Substitutions in a minibinder directed at a CheY-like receiver domain

The starting design was an 86-residue helical minibinder that rested its first and third helices against the target, a Terrabacteria group response regulator containing a CheY-like receiver domain and an HTH DNA-binding domain. All structures and binding effects described here were predicted computationally, and none was measured.

Target sequence: MSERISILIAEDCLLVRDSVARALSTDPDVSVVGVAADYDSALEQVDRHRPTMLVTDVRMPPTSTDEGIRLAQWLRTAHPDVGVLVLSQYVEPRYASGLLEGGSAGRGYLLKERVSHFDELGEAVRQVAAGGTVLDPLVVETLLAQPRSAAVLNRLTPREREVLGELATGFSNRMIAQRLVLSQRAVEKHINAIFAKLDLTADDAVDRRVKAVLMFLDGGPG

Starting binder sequence: MSEEEKIEIVEAMFFGQSRAFARLAREYRRGRSRQTPEEIIERFERGRRRIIEIARELGLSEEYIEELERDLRKQKEELEERLRRN

Here is the predicted structure of the unmutated complex.
């Protein structure tokens, strides 16, 4: 008998929470051990249930900004063996970067529209529980379409570029490892390096936007 | 029609709307939409009202409909946030 994957769901939206639980219940190797509707409840239930992984929304009470990303970051120190799959309503590369900061192993980022595709959600759960990395193809596509991505792509090694290309097609770490004749650890290291480089570029763009706004406000109609 | 079947219909509409507006927001951010953010939000509101109307026609409980409205409001807030980010 396969080892069961125990899941805590952190989602304040009833329909999404119920749909995720229903989709996962069709997999005999997966068990939902709890649900949380806010940041503090999720922290408490991870401590209590010690799940294999957390499936979380990005935005939940109290701030409805990035609670799921903060949970993932907290778990790196508090419960490093707990995997995290983030479900996001929209493509937001900065959330993917925040999720993968510190390592991609056991981390996934999917769009909520994947919930209605039971096979895709279940496969993502299995990959993340096994220590793999899962990225929604639309997230990778959006990262590649960012302004000045060419400069970042030039800093990637040839191997990193190959791994990024495979990610863009939606392959899991295991499939990428097979296709490129690499170990899964090597794939994870390349993914980490790619996102570290992309994150630095995204941070610069955000800073420049903030500065531009501040300059506009200071130089307003005067 | 069973309660479960009614809920499946509403979930299909909820996620269908989610997918449609994710695509619309993406096209807007790429500069491929002639619609203003206000027009996109009004289209979302029409879809939200229709989903609620159908949930009531199916006879789902007011308790369920209150949760559905809360979930749709969260979708709207996320859409509004997405349309502000260029």
């Amino acid at each position: 008998m396969s080892e069961r994957i125990s899941i805590l769901i952190a989602e304040d939206c009833l329909l999404v929470r119920d749909s995720v639980a229903r989709a996962l219940s069709t997999d005999p190797d997966v068990s939902v051990v709890g649900v949380a509707a806010d940041y503090d409840s999720a922290l408490e239930q991870v401590d209590r249930h010690r799940p294999t992984m957390l499936v979380t929304d990005v935005r939940m009470p109290p701030t409805s900004t990035d609670e799921g990303i903060r949970l993932a970051q907290w778990l790196r120190t508090a419960h490093p063996d707990v995997g995290v799959l983030v479900l996001s309503q929209y493509v937001e590369p900065r959330y993917a970067s925040g999720l993968l900061e510190g390592g991609s192993a056991g981390r996934g980022y999917l769009l909520k529209e994947r919930v209605s595709h039971f096979d895709e959600l279940g496969e993502a759960v299995r990959q993340v529980a096994a220590g793999g990395t899962v990225l929604d193809p639309l997230v990778v596509e959006t990262l590649l379409a960012q302004p000045r991505s060419a400069a970042v792509l030039n800093r990637l090694t040839p191997r990193e570029r190959e791994v990024l290309g495979e990610l863009a097609t939606g392959f899991s770490n295991r499939m990428i490892a097979q296709r490129l004749v690499l170990s899964q650890r090597a794939v994870e290291k390349h993914i980490n390096a790619i996102f570290a480089k992309l994150d630095l570029t995204a941070d610069d763009a955000v800073d420049r936007r903030v500065k531009a706004v501040l300059m506009f406000l200071d130089g307003g109609p005067g | 029609m069973s309660e479960e079947e009614k809920i499946e219909i509403v979930e299909a509409m909820f996620f269908g709307q989610s997918r449609a507006f994710a695509r619309l927001a993406r096209e807007y951010r790429r500069g491929r939409s002639r619609q203003t953010p206000e027009e996109i939000i009004e289209r979302f509101e029409r879809g939200r009202r229709r989903i609620i109307e159908i949930a009531r026609e199916l006879g789902l409980s007011e308790e369920y409909i209150e949760e559905l409205e809360r979930d749709l409001r969260k979708q709207k807030e996320e859409l509004e946030e997405r349309l502000r980010r260029n």

Binder helix 1 laid Phe14 and Phe15 on a patch formed by target Leu15, Val16, Ser19 and Val115. Helix 3 ran from target Leu14, past the acidic cluster of Glu11, Asp12 and Asp57, to the loop bearing Gln89 and Tyr90. Each mutant was made from the best binder so far, termed the template.

1. The substitution p.Gln75Met replaced a helix 3 glutamine that only grazed target Tyr90. The mutant outperformed the starting design in silico and became the template. Met75 lay against target Gln89 and made a backbone hydrogen bond to Tyr90. A flexible, nonpolar side chain probably fitted against this loop better than an amide, which is costly to withdraw from water.

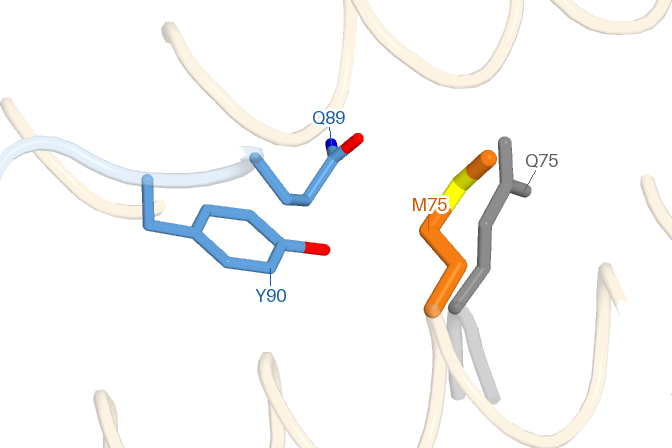
Binder p.Gln75Met beside target Gln89 and Tyr90, with the old side chain in gray, the new one in orange and target residues in blue. Only one of the repeated predictions is pictured each time, with dashes for its possible hydrogen bonds; the description keeps to bonds found in a majority of the models.

2. In p.Leu79Glu, an acid took the place of a helix 3 leucine that rested on target Tyr90. This was expected to reduce affinity, and Leu79 was retained. The mutant could not be placed reliably on the target. Putting a charge at a hydrophobic contact with the tyrosine ring was a plausible cause.

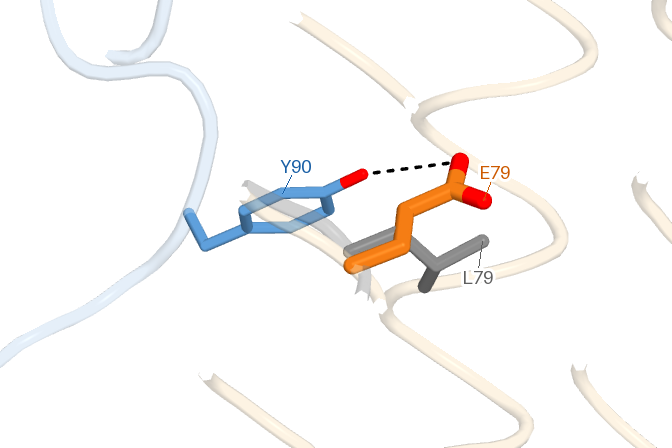
Binder p.Leu79Glu with target Tyr90.

3. Binder Glu11, on helix 1, touched target Leu15 and formed a salt bridge with target Arg22; p.Glu11Arg reversed its charge. Predicted affinity was enhanced, and the substitution was carried forward. Arg11 hydrogen-bonded to target Ser19, while binder Glu8 took over the bridge to Arg22. Together these apparently outweighed the repulsion between the two arginines.

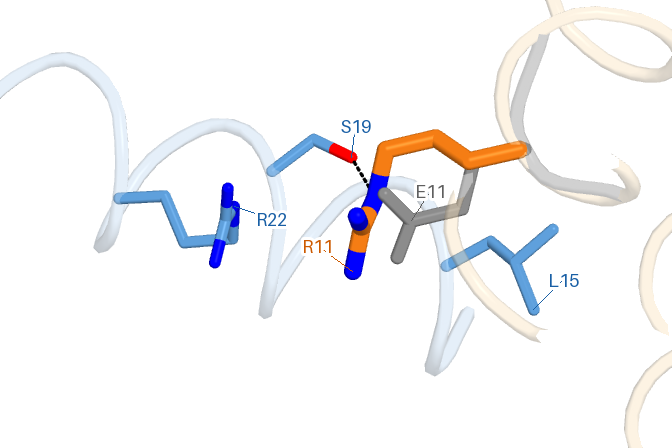
Binder p.Glu11Arg with target Leu15, Ser19 and Arg22, the old binder superimposed on the new pose.

4. The p.Glu78Leu mutant lacked a helix 3 carboxylate that paired with target Arg59, touched Tyr90 and lay near the like-charged Asp57. It underperformed in silico and was set aside. Leu78 contacted target Arg59, Gln89 and Tyr90, but helix 1 lost contacts with target Val16, Gln89 and Val91. Nonpolar packing seemed not to compensate for the lost attraction to Arg59.

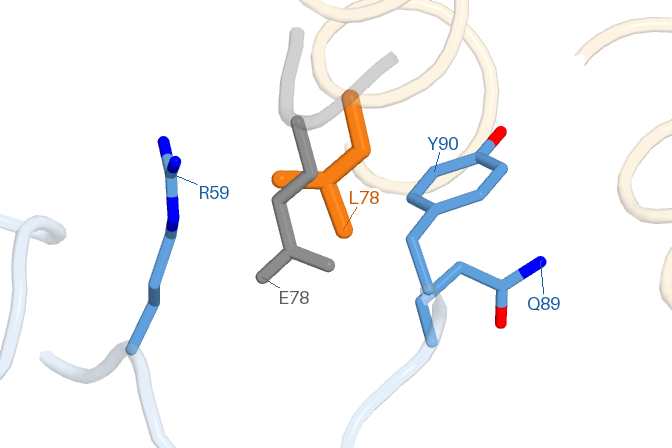
Binder p.Glu78Leu among target Arg59, Gln89 and Tyr90.

5. Two helix 1 residues changed in p.Met13Ala/p.Phe15Leu: Met13 had no persistent target contact, whereas Phe15 covered target Val16, Ser19 and Val115. The pair was expected to reduce affinity and was not kept. Leu15 of the binder merely brushed target Ser19 and Ser116, the pose shifted, and binder Arg11 lost its hydrogen bond. Leucine may have been too small for the patch, although the two substitutions were not separated.

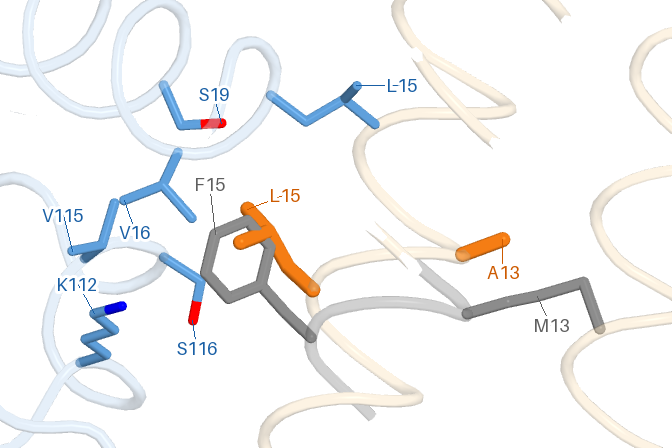
Binder p.Met13Ala/p.Phe15Leu with target Leu15, Val16, Ser19, Lys112, Val115 and Ser116.

6. Near the binder's C terminus, p.Arg84Glu reversed the charge of a loop residue with no lasting target contact. Mutant and template performed about equally in silico, so the template stood. Glu84 likewise found no partner, which probably explained the indifference.

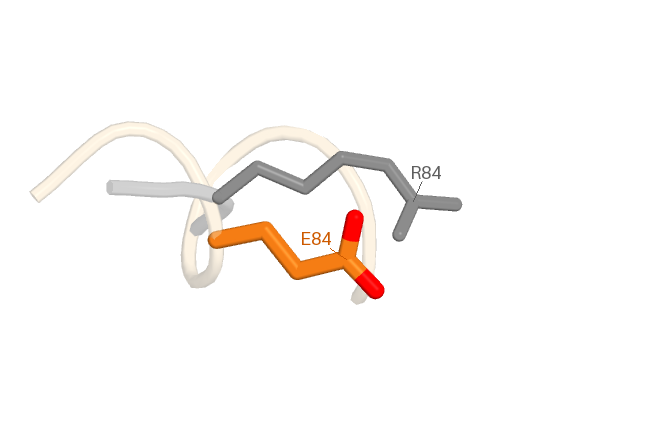
Binder p.Arg84Glu, with no target residue close enough to be drawn.

7. The substitution p.Met13Leu altered the helix 1 methionine that lay outside the interface. The mutant underperformed in silico, and Met13 stayed. Leu13 did not engage the target either, and binder Arg30 lost a contact with target Ala145. The contacts offered no clear explanation.

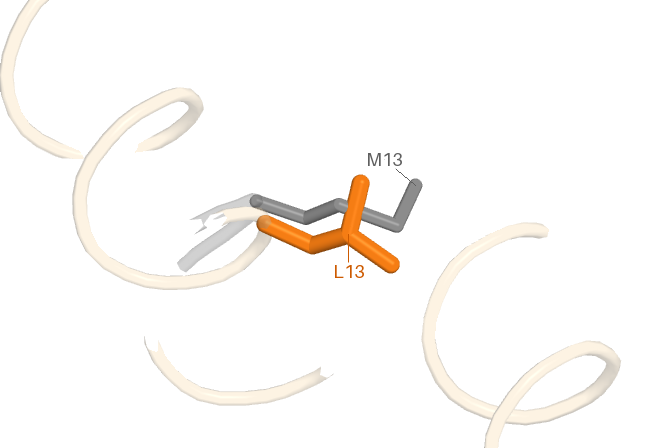
Binder p.Met13Leu, with no target residue nearby.

8. With p.Arg84Lys, the non-contacting loop position kept its positive charge on a different side chain. Expected affinity was essentially unchanged, and Arg84 remained. Lys84 also stayed clear of the target, suggesting that charge of either sign mattered little here.

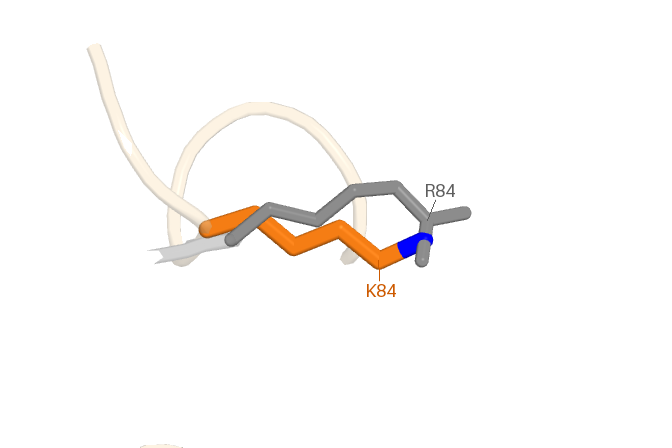
Binder p.Arg84Lys, with no target residue in drawing range.

9. The p.Ala22Ser/p.Glu45Asn mutant changed a helix 1 alanine in faint contact with target Gln89, Tyr90 and Glu113, along with a helix 2 glutamate that had no target partner. It outperformed the template in silico, and both substitutions were adopted. Ser22 hydrogen-bonded to target Glu113, while Asn45 remained off the interface. A small hydroxyl suits a neighbouring carboxylate, but the gain could not be assigned to either substitution alone.

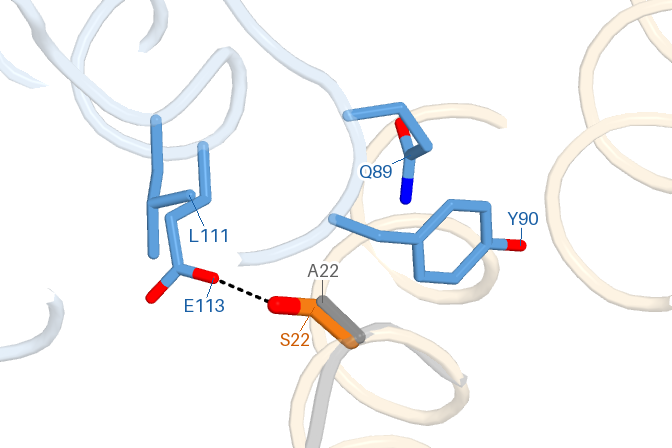
Binder p.Ala22Ser with target Gln89, Tyr90, Leu111 and Glu113.

10. Both binding helices were altered in p.Phe15Thr/p.Lys74Tyr. Phe15 lay on target Ser19 and Val115, and Lys74 formed salt bridges with target Glu11, Asp12 and Asp57 and a hydrogen bond to the Arg59 backbone. Affinity was expected to fall sharply, and the mutant was discarded. No dependable pose emerged. Tyrosine cannot offset the acidic cluster's charge and threonine offers far less nonpolar surface than phenylalanine, so either loss, or both, may have been responsible.

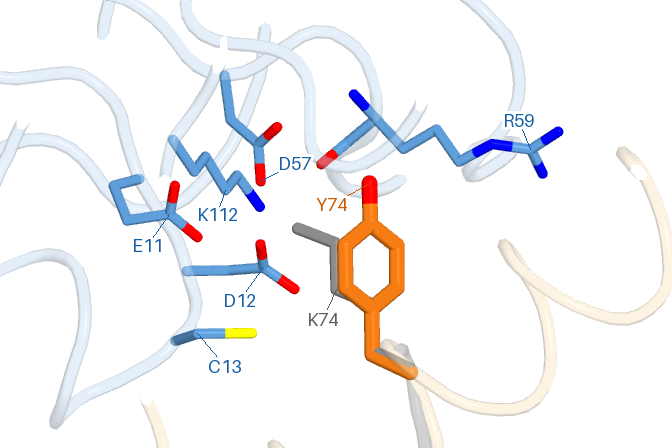
Binder p.Lys74Tyr, overlaid on the template's pose, with target Glu11, Asp12, Cys13, Asp57, Arg59 and Lys112.

11. On helix 1, p.Ser18Met replaced a serine hydrogen-bonded to target Gln89. The mutant roughly matched the template in silico and was not adopted. Met18 lay across target Gln89, Lys112 and Glu113, and the hydrogen bond from binder Ser22 moved from Glu113 to the Gln89 backbone. Added packing appeared to balance the polar contacts given up.

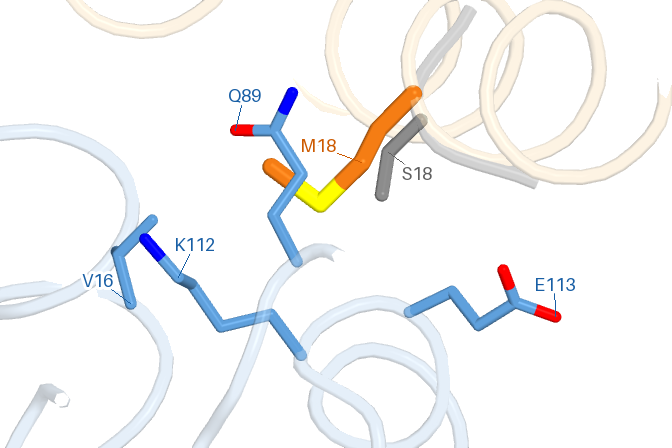
Binder p.Ser18Met with target Val16, Gln89, Lys112 and Glu113.

12. The substitution p.Ala20Lys put a long, basic side chain at a helix 1 position without stable target contact. It was expected to enhance affinity and entered the template. Lys20 made no stable contact either, so the interface did not explain the gain; an effect on the binder's own structure or overall charge was possible.

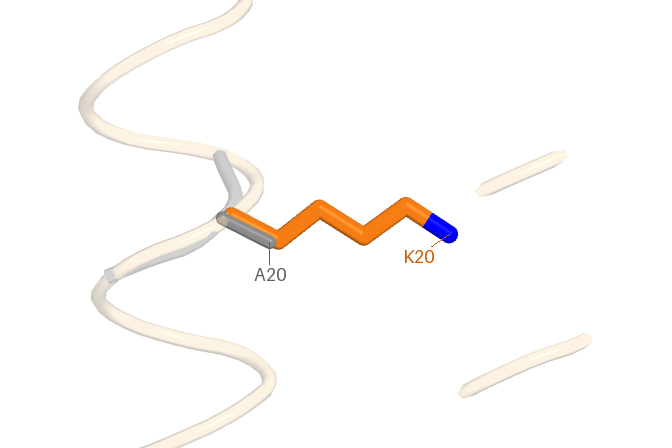
Binder p.Ala20Lys, with no target residue near enough to show.

13. In p.Glu78Asp, the acid lying against target Arg59 and Tyr90 was shortened by one methylene. The mutant underperformed in silico, leaving Glu78 in place. Asp78 formed a salt bridge with Arg59 and still touched Tyr90, but binder Glu81 lost its own bridge to Arg59. Taken with p.Glu78Leu, this suggested that both the reach and the charge of glutamate mattered.

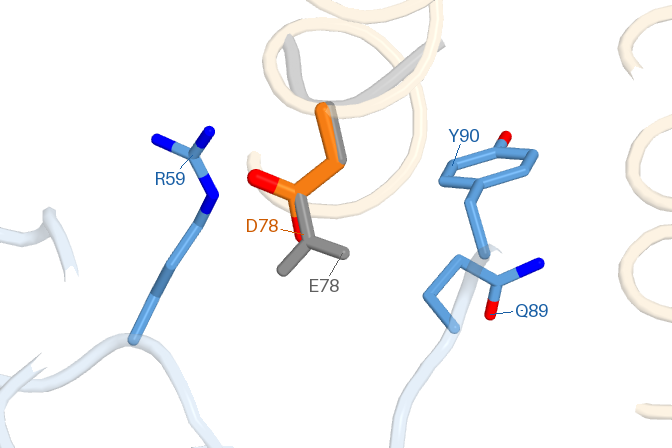
Binder p.Glu78Asp with target Arg59, Gln89 and Tyr90.

14. The reversion p.Met75Gln restored glutamine where methionine met target Gln89 and Tyr90. A large reduction in affinity was predicted, and Met75 was kept. Gln75 preserved both contacts and even added a hydrogen bond to Gln89, so lost contacts did not account for the result. As in the first mutant, the site seemed to prefer nonpolar bulk to an amide.

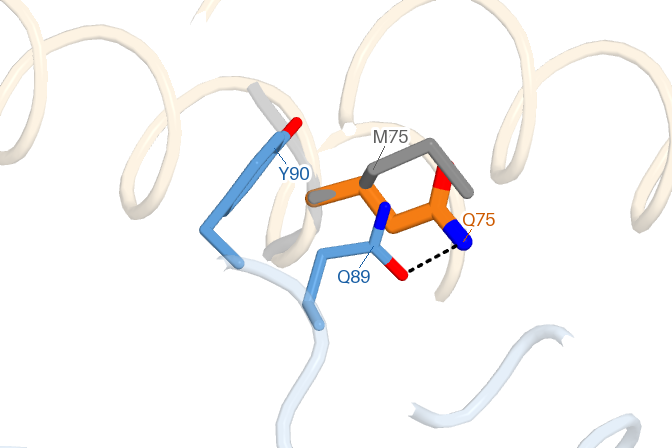
Binder p.Met75Gln beside target Gln89 and Tyr90.

15. Through p.Phe14Tyr, a hydroxyl was added to the helix 1 ring covering target Leu15 and Val16. Performance in silico hardly changed, and the template kept Phe14. Tyr14 covered the same residues, implying that the shared aromatic ring supplied the useful contact.

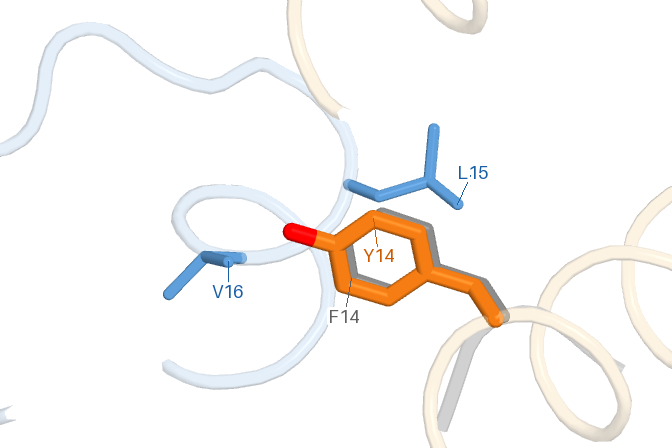
Binder p.Phe14Tyr against target Leu15 and Val16.

16. The substitution p.Asp71Glu lengthened a helix 3 aspartate that touched target Cys13 and hydrogen-bonded to the backbone of target Leu14 and Leu15. It was expected to reduce affinity and was rejected. Glu71 lost those hydrogen bonds and paired with target Lys112, close to the like-charged target Glu11, which no longer bridged to binder Lys74. Aspartate probably had the length needed to cap the exposed backbone amides at the start of the target helix.

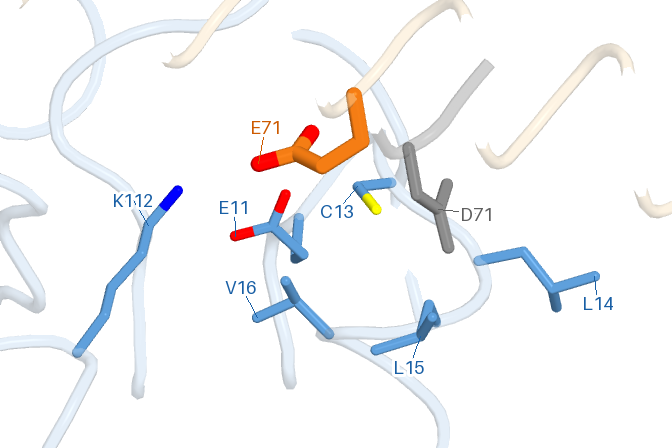
Binder p.Asp71Glu with target Glu11, Cys13, Leu14, Leu15, Val16 and Lys112.

The best design was mutant 12, which carried p.Glu11Arg/p.Ala20Lys/p.Ala22Ser/p.Glu45Asn/p.Gln75Met. It far outperformed the starting design in silico, and its interface was predicted with confidence.

Final binder sequence: MSEEEKIEIVRAMFFGQSRKFSRLAREYRRGRSRQTPEEIIERFNRGRRRIIEIARELGLSEEYIEELERDLRKMKEELEERLRRN

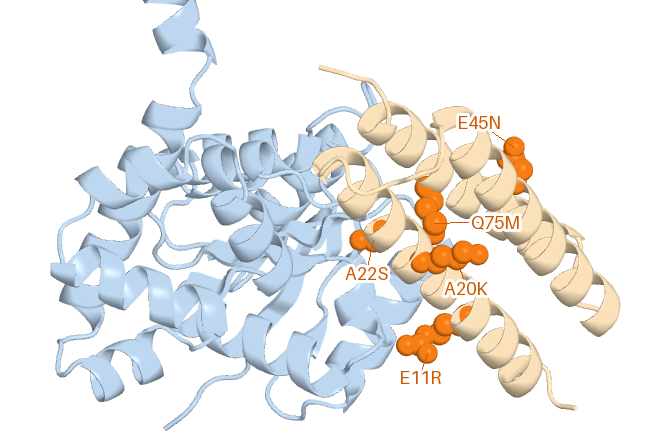
The final complex, with the target in pale blue, the binder in pale orange and side chains that differ from the starting design as orange spheres.

On binder helix 3, the predictions favored a short acid at position 71 for the backbone of target Leu14 and Leu15, and a longer acid at 78 beside target Arg59. The target's Gln89–Tyr90 loop was best met by nonpolar side chains, methionine at 75 and leucine at 79. Lysine at 74 appeared suited to the target's acidic cluster, and a large aromatic residue at helix 1 position 15 to the patch around target Val115, although both were varied only in double mutants.

Elsewhere on helix 1, the predictions favored arginine at 11 for target Ser19, with binder Glu8 pairing with target Arg22. Position 14 accepted phenylalanine or tyrosine, and position 18 serine or methionine. Binder Ser22, facing target Glu113, was favored jointly with Asn45, while Met13 and Lys20 were preferred without contacting the target. The changes to avoid, by these predictions, were a polar residue at 75, an acid at 79, altered acid length at 71 or 78, loss of the charge at 78 and, less certainly, a smaller residue at 15 or a neutral one at 74.